User: How can a small helical binder grip a surface that mixes charged side chains, exposed backbone and nonpolar patches? That is the problem at this site on the helicase C-terminal domain of zebrafish DDX46, a probable ATP-dependent RNA helicase.

Target: DVEQHVIVIEEEKKFLKLLEILGHYQEKGSVIIFVDKQEHADGLLKDLMKASYPCMSLHGGIDQYDRDSIINDFKNGACRLLVATSVAARGLDVKQLILVVNYSCPNHYEDYVHRAGRTGRAGNKGYAYTFITEGQARYSGDILKALELSGSSVPAELEQLW

Starting binder: GELSEEEKEEILKELIISFLLVLERLLKEFLKALKEVIEESEEEEEEGESEEEKEEKIKRLAKSFINSFFRSFKWYLKEAKEQLQ

Advisor: It must cover the nonpolar patches while giving any buried polar group a partner, and this binder has two helices for the job. All structures and binding effects here are computed, and none is measured.

User: In the first round, do the binder mutations arginine 60 to serine and glutamine 83 to glutamate improve affinity?

Advisor: Yes, predicted affinity is better, and this becomes the running best. On the second helix, Ser60 hydrogen-bonds to target Asn76, which the arginine only grazed. Glu83 turns a marginal contact with target Lys50 into a salt bridge. Either or both could explain the gain.

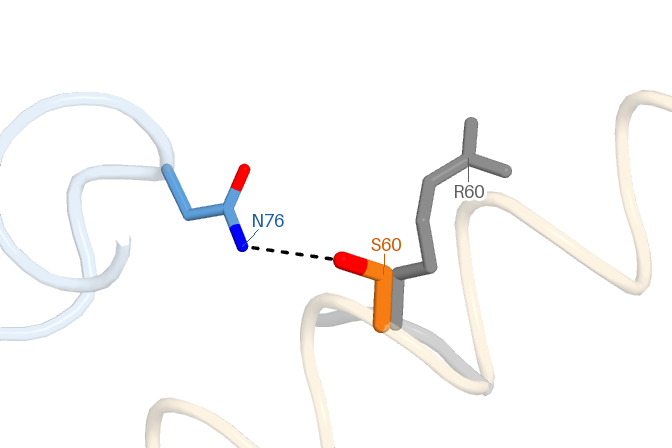
Arginine 60 to serine beside target Asn76, with the old side chain gray, the new one orange and target residues blue. Dashes in these pictures mark polar contacts in a single prediction; some don't hold up in repeat predictions, and the text doesn't count them.

User: How would you classify glutamate 29 to aspartate with arginine 71 to lysine?

Advisor: Affinity-reducing, by prediction. Asp29, on the first helix, still touches target Arg80 but loses the salt bridge. Arg71 reached the target's Met56, Ser69 and Asp73 at once, whereas lysine makes only faint contacts, perhaps because one amino group cannot replace a broad guanidinium.

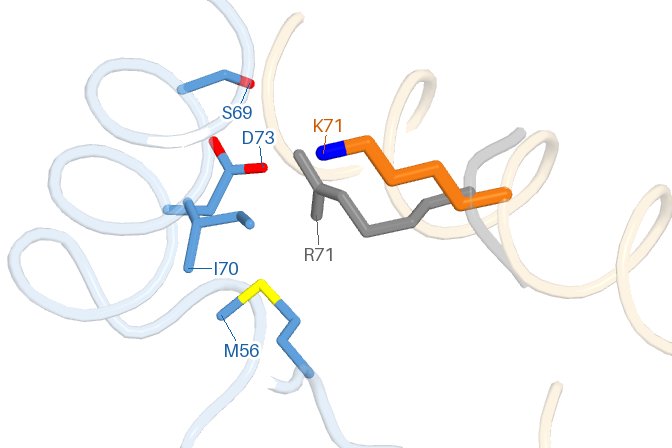
Arginine 71 to lysine near target Met56, Ser69, Ile70 and Asp73.

User: After arginine 25 to tryptophan and leucine 61 to tyrosine, does binding go down?

Advisor: Yes, predicted binding falls steeply. Arg25 hydrogen-bonded to the backbone of target Ser52, and Leu61 rested on target Asn76. The rings may be too bulky, but the variant has no reliable placement to inspect.

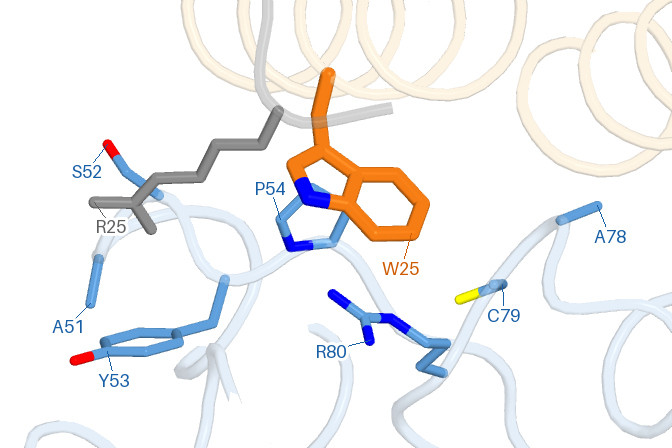
Arginine 25 to tryptophan near target Ser52, Tyr53 and Pro54.

User: Tell me if asparagine 67 to tyrosine with glutamate 83 to tyrosine compromises binding.

Advisor: It does, severely, in the prediction. Tyr83 gives up the salt bridge to target Lys50, and Tyr67, like the asparagine, only brushes target Ser69 and Asp73. A charge pair seems to be lost for nothing in return.

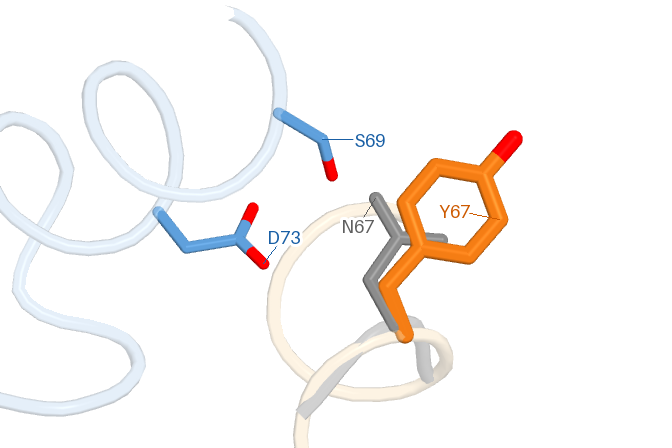
Asparagine 67 to tyrosine near target Ser69 and Asp73.

User: Would dropping arginine 25 to lysine with glutamate 29 to lysine mean missing a better binder?

Advisor: No, predicted binding declines sharply. Lys25 keeps the hydrogen bond to target Ser52. Lys29, however, replaces the salt bridge to target Arg80 with a like charge, so repulsion is a plausible cause.

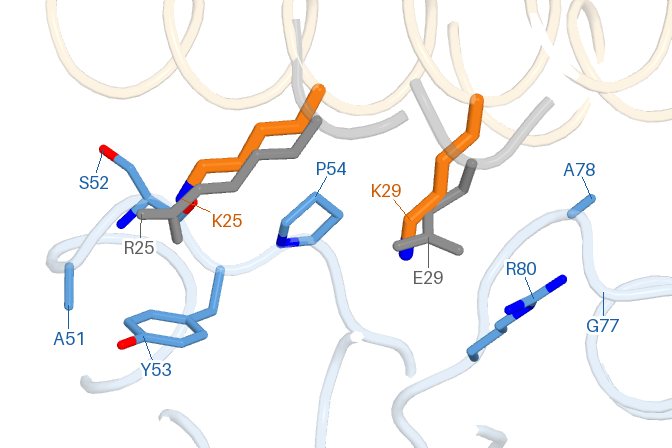
Arginine 25 to lysine and glutamate 29 to lysine near target Ser52, Pro54 and Arg80.

User: Do leucine 21 to isoleucine and serine 68 to phenylalanine give better affinity than the running best?

Advisor: No, far poorer predicted affinity. Ile21 lies against target Ser52 as leucine did. Phe68 spreads over the target's Pro54, Cys55, Met56, Ala78 and Cys79, far beyond the serine's reach, but binder Leu26 loses target Cys79. The ring may be wedging its neighbors away.

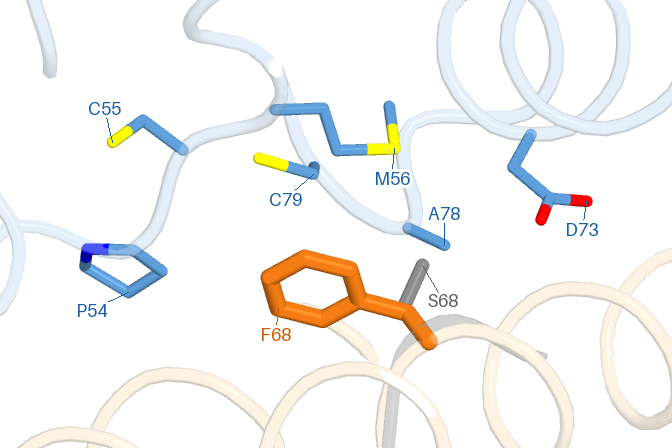
Serine 68 to phenylalanine among target Pro54, Met56, Ala78 and Cys79.

User: How does leucine 26 to tyrosine with glutamate 79 to leucine classify?

Advisor: As strongly affinity-reducing in the model. Tyr26 keeps target Pro54 but loses target Cys79. Leu79 still lies against target Lys46 and Lys50, without the glutamate's salt bridges. Poorer fit and lost charge pairing could both contribute.

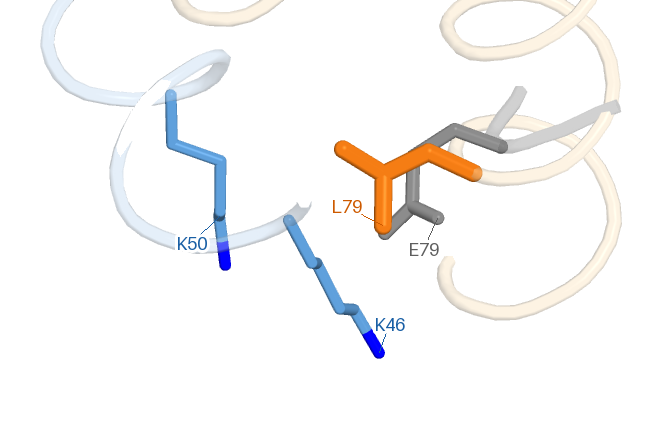
Glutamate 79 to leucine beside target Lys46 and Lys50.

User: Does binding fall with serine 68 to valine and tryptophan 75 to phenylalanine?

Advisor: No, it is predicted to stay level. Phe75 covers target Lys46 and Met49 as tryptophan did, so the smaller ring appears sufficient. Val68 sits closer than serine against target Asp73, Ala78 and Cys79, but other contacts slip. The running best is unchanged.

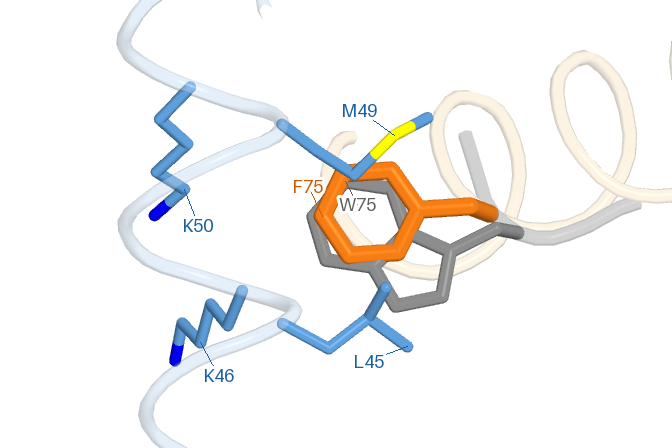
Tryptophan 75 to phenylalanine near target Lys46 and Met49.

User: Is binding compromised by serine 64 to proline with serine 72 to aspartate?

Advisor: Yes, heavily, by prediction, and no dependable bound arrangement emerges. Ser64 hydrogen-bonded to target Asp73 and Asn76; proline lacks that hydroxyl and may distort the helix. Asp72 adds a charge where serine skimmed nonpolar target Met49. Both explanations are guesses.

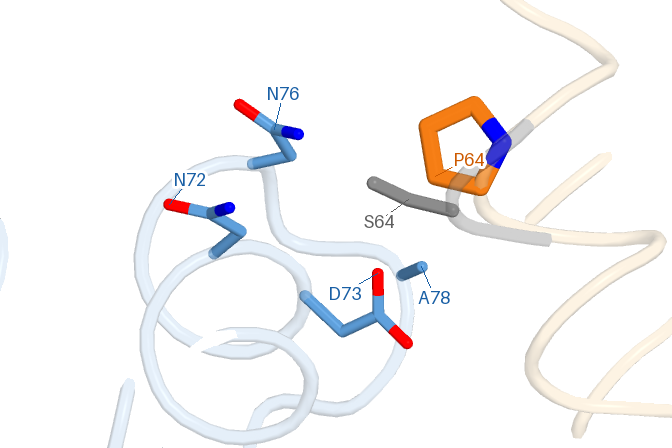
Serine 64 to proline near target Asp73 and Asn76.

User: Would I miss a better binder by skipping tryptophan 75 to phenylalanine with tyrosine 76 to phenylalanine?

Advisor: No, it is expected to bind about the same. Both rings still touch target Met49. Binder position 76 loses its hydrogen bond to that residue's backbone, suggesting that the ring matters more than the hydroxyl.

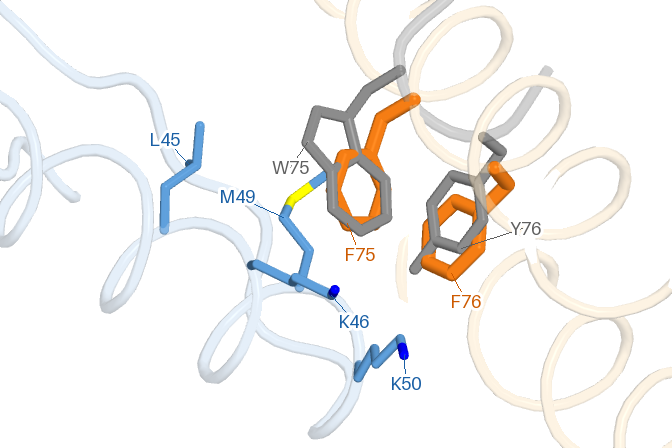
Tryptophan 75 to phenylalanine and tyrosine 76 to phenylalanine near target Lys46 and Met49.

User: Is affinity better with leucine 21 to isoleucine and glutamate 29 to threonine?

Advisor: Yes, predicted affinity improves, and both mutations join the running best. Ile21 keeps the contact with target Ser52. Thr29 gives up the salt bridge but nestles against both Ala78 and Arg80 of the target, while binder Asn67 settles onto target Asp73. Fit may matter more than charge pairing at 29, though neither mutation is tested alone.

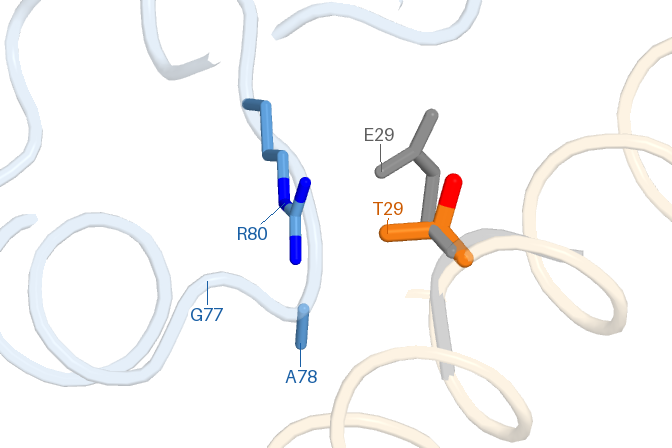
Glutamate 29 to threonine near target Ala78 and Arg80.

User: Classify serine 60 to lysine with arginine 71 to valine.

Advisor: Strongly affinity-reducing, as computed. Lys60 loses the hydrogen bonds to target Asn76. Val71 appears too short to reach the target, abandoning its Met56, Ser69, Ile70 and Asp73. Two polar anchors disappear together.

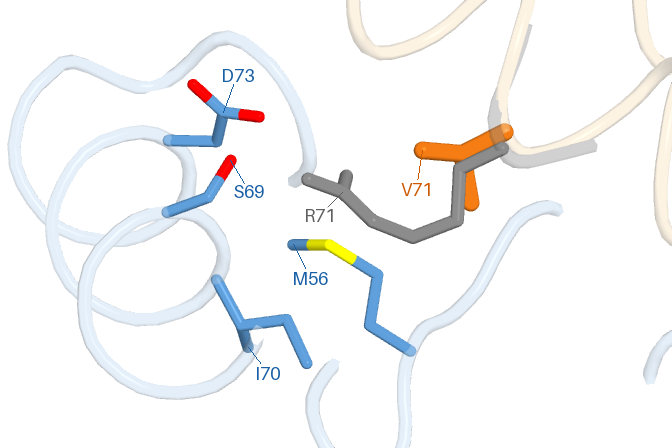
Arginine 71 to valine near target Met56, Ser69, Ile70 and Asp73.

User: Does binding go down after arginine 25 to lysine and serine 68 to valine?

Advisor: No, predicted binding holds level, and the running best stays. Lys25 preserves the contacts with target Ser52 and Pro54, and Val68 again fits against target Asp73, Ala78 and Cys79. This tolerance points toward Lys29 as the trouble in the earlier double-lysine variant.

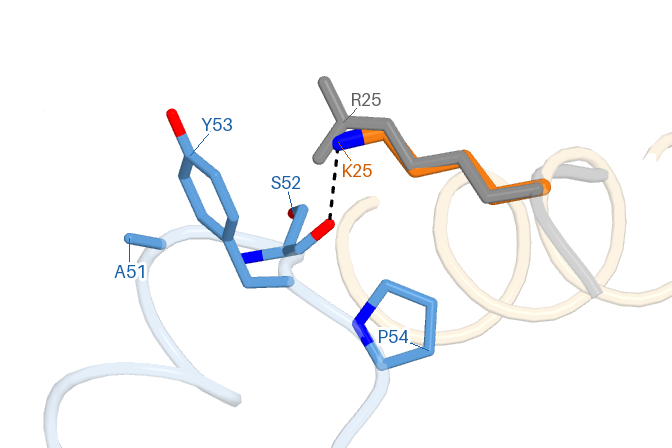
Arginine 25 to lysine near target Ser52 and Pro54.

User: Tell me whether tyrosine 76 to phenylalanine with glutamate 79 to glutamine compromises binding.

Advisor: No, modelled binding is intact, though no better. Phe76 stays on target Met49, again without the hydrogen bond. Gln79 touches target Lys46 but forms neither of the glutamate's salt bridges. Those seem dispensable here, possibly because binder Glu83 still pairs with target Lys50.

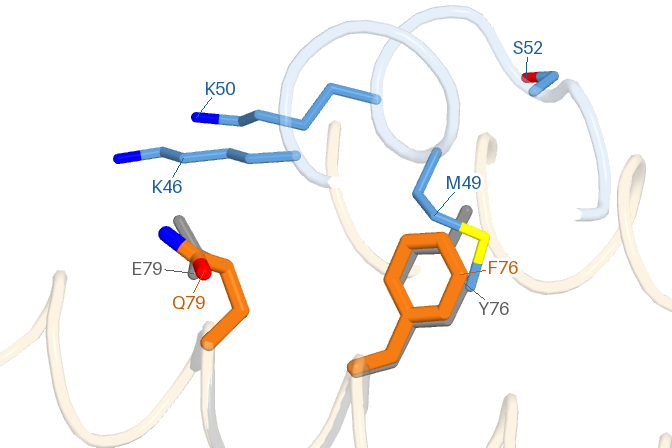
Glutamate 79 to glutamine and tyrosine 76 to phenylalanine near target Lys46, Met49 and Lys50.

User: If I drop leucine 26 to asparagine with arginine 71 to glutamine, do I lose a better binder?

Advisor: No, predicted binding is far weaker. Asn26 puts a polar amide against target Pro54 and loses target Cys79. Gln71 makes no lasting contact, probably lacking both the reach and the charge to engage target Asp73.

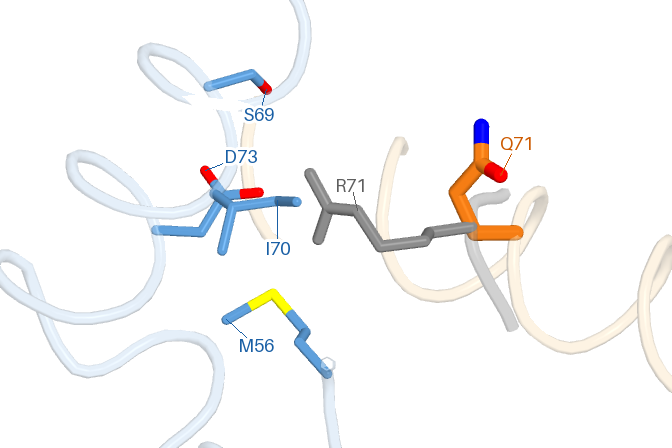
Arginine 71 to glutamine near target Met56, Ser69, Ile70 and Asp73.

User: Do leucine 26 to isoleucine and tyrosine 76 to isoleucine improve affinity?

Advisor: No, computed affinity is much poorer. Ile26 keeps target Pro54 but misses target Cys79, and Ile76 lets go of target Met49. Since phenylalanine is tolerated at binder position 76, shape may count for more than nonpolar character alone.

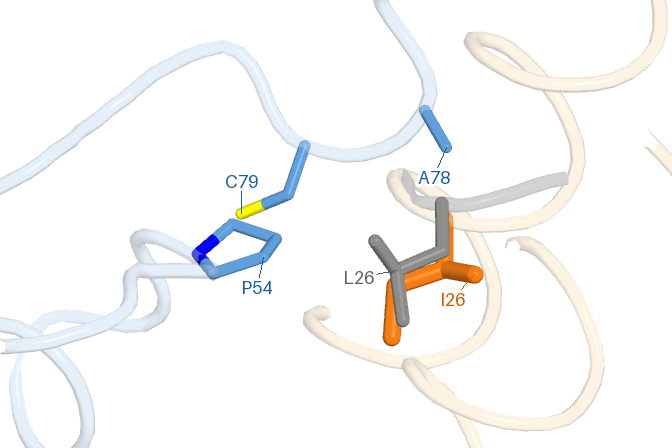
Leucine 26 to isoleucine near target Pro54, Ala78 and Cys79.

User: How would you class leucine 15 to alanine with arginine 25 to histidine?

Advisor: Affinity-reducing, by prediction. Ala15 loses only a glancing contact with target Lys50. His25 still touches target Pro54 but misses the backbone hydrogen bond to target Ser52 that arginine and lysine make, perhaps for want of length. Binder Ser18 loses its hydrogen bonds too.

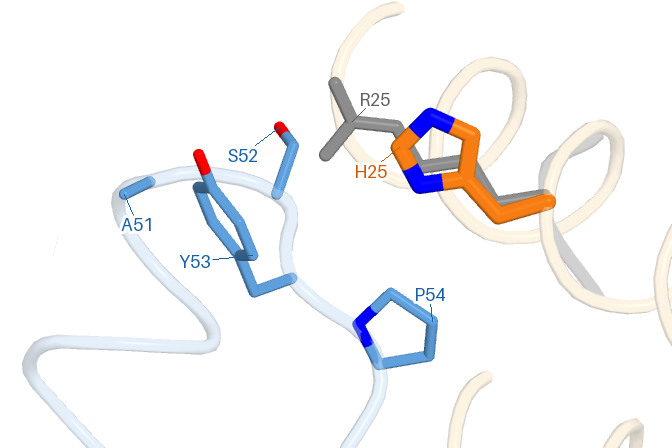
Arginine 25 to histidine near target Ser52 and Pro54.

User: With serine 60 to threonine and serine 64 to aspartate, does binding decrease?

Advisor: Yes, greatly, in the prediction. Thr60 loses target Asn76 despite keeping a hydroxyl. Asp64 still hydrogen-bonds to that asparagine but no longer to target Asp73, whose negative charge probably repels it.

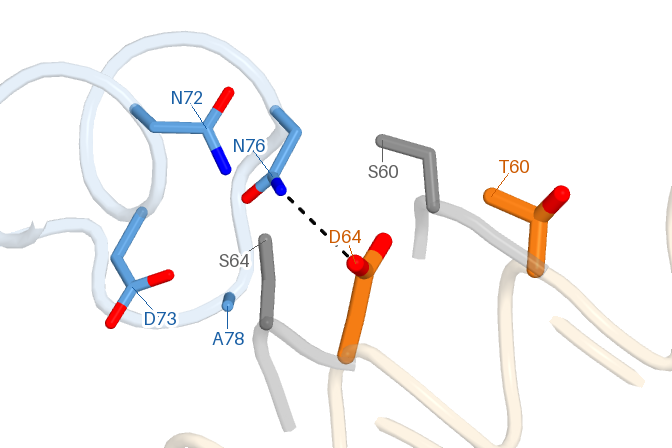
Serine 64 to aspartate and serine 60 to threonine near target Asp73 and Asn76.

User: Which design is best overall?

Advisor: The one carrying arginine 60 to serine, glutamine 83 to glutamate, leucine 21 to isoleucine and glutamate 29 to threonine. It is predicted to bind far better than the start, with a confidently modelled interface.

Final binder: GELSEEEKEEILKELIISFLIVLERLLKTFLKALKEVIEESEEEEEEGESEEEKEEKIKSLAKSFINSFFRSFKWYLKEAKEELQ

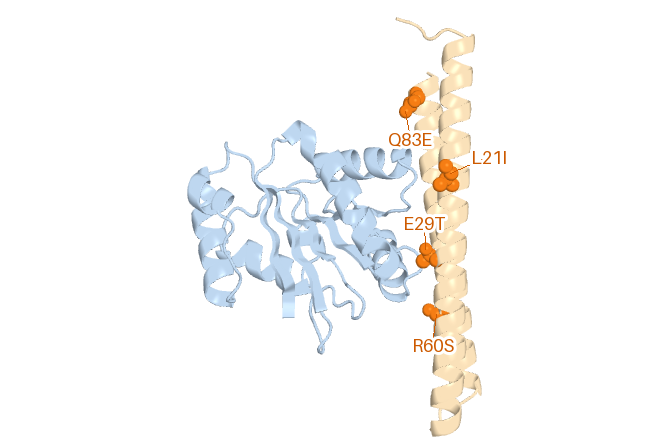
The final complex, with the target pale blue, the binder pale orange and side chains that differ from the start as orange spheres.

User: What does this target want from a binder?

Advisor: On the first helix, the predictions favor a long hydrogen-bond donor at 25, arginine or lysine, for the backbone of target Ser52. They also favor leucine at 26 over target Pro54 and Cys79, and isoleucine at 21 together with threonine at 29.

On the second helix, they favor serines at 60 and 64 facing target Asn76 and Asp73, and arginine at 71 spanning target Met56, Ser69, Ile70 and Asp73. Aromatic rings at 75 and 76 cover target Met49, glutamate at 83 pairs with target Lys50, and 79 accepts glutamate or glutamine.

Because the mutations come in pairs, individual blame is uncertain. Still, the predictions argue against replacing binder Arg71 or Leu26, putting bulky rings at 25 or 68 or proline at 64, and placing like charges beside target Arg80 or Asp73.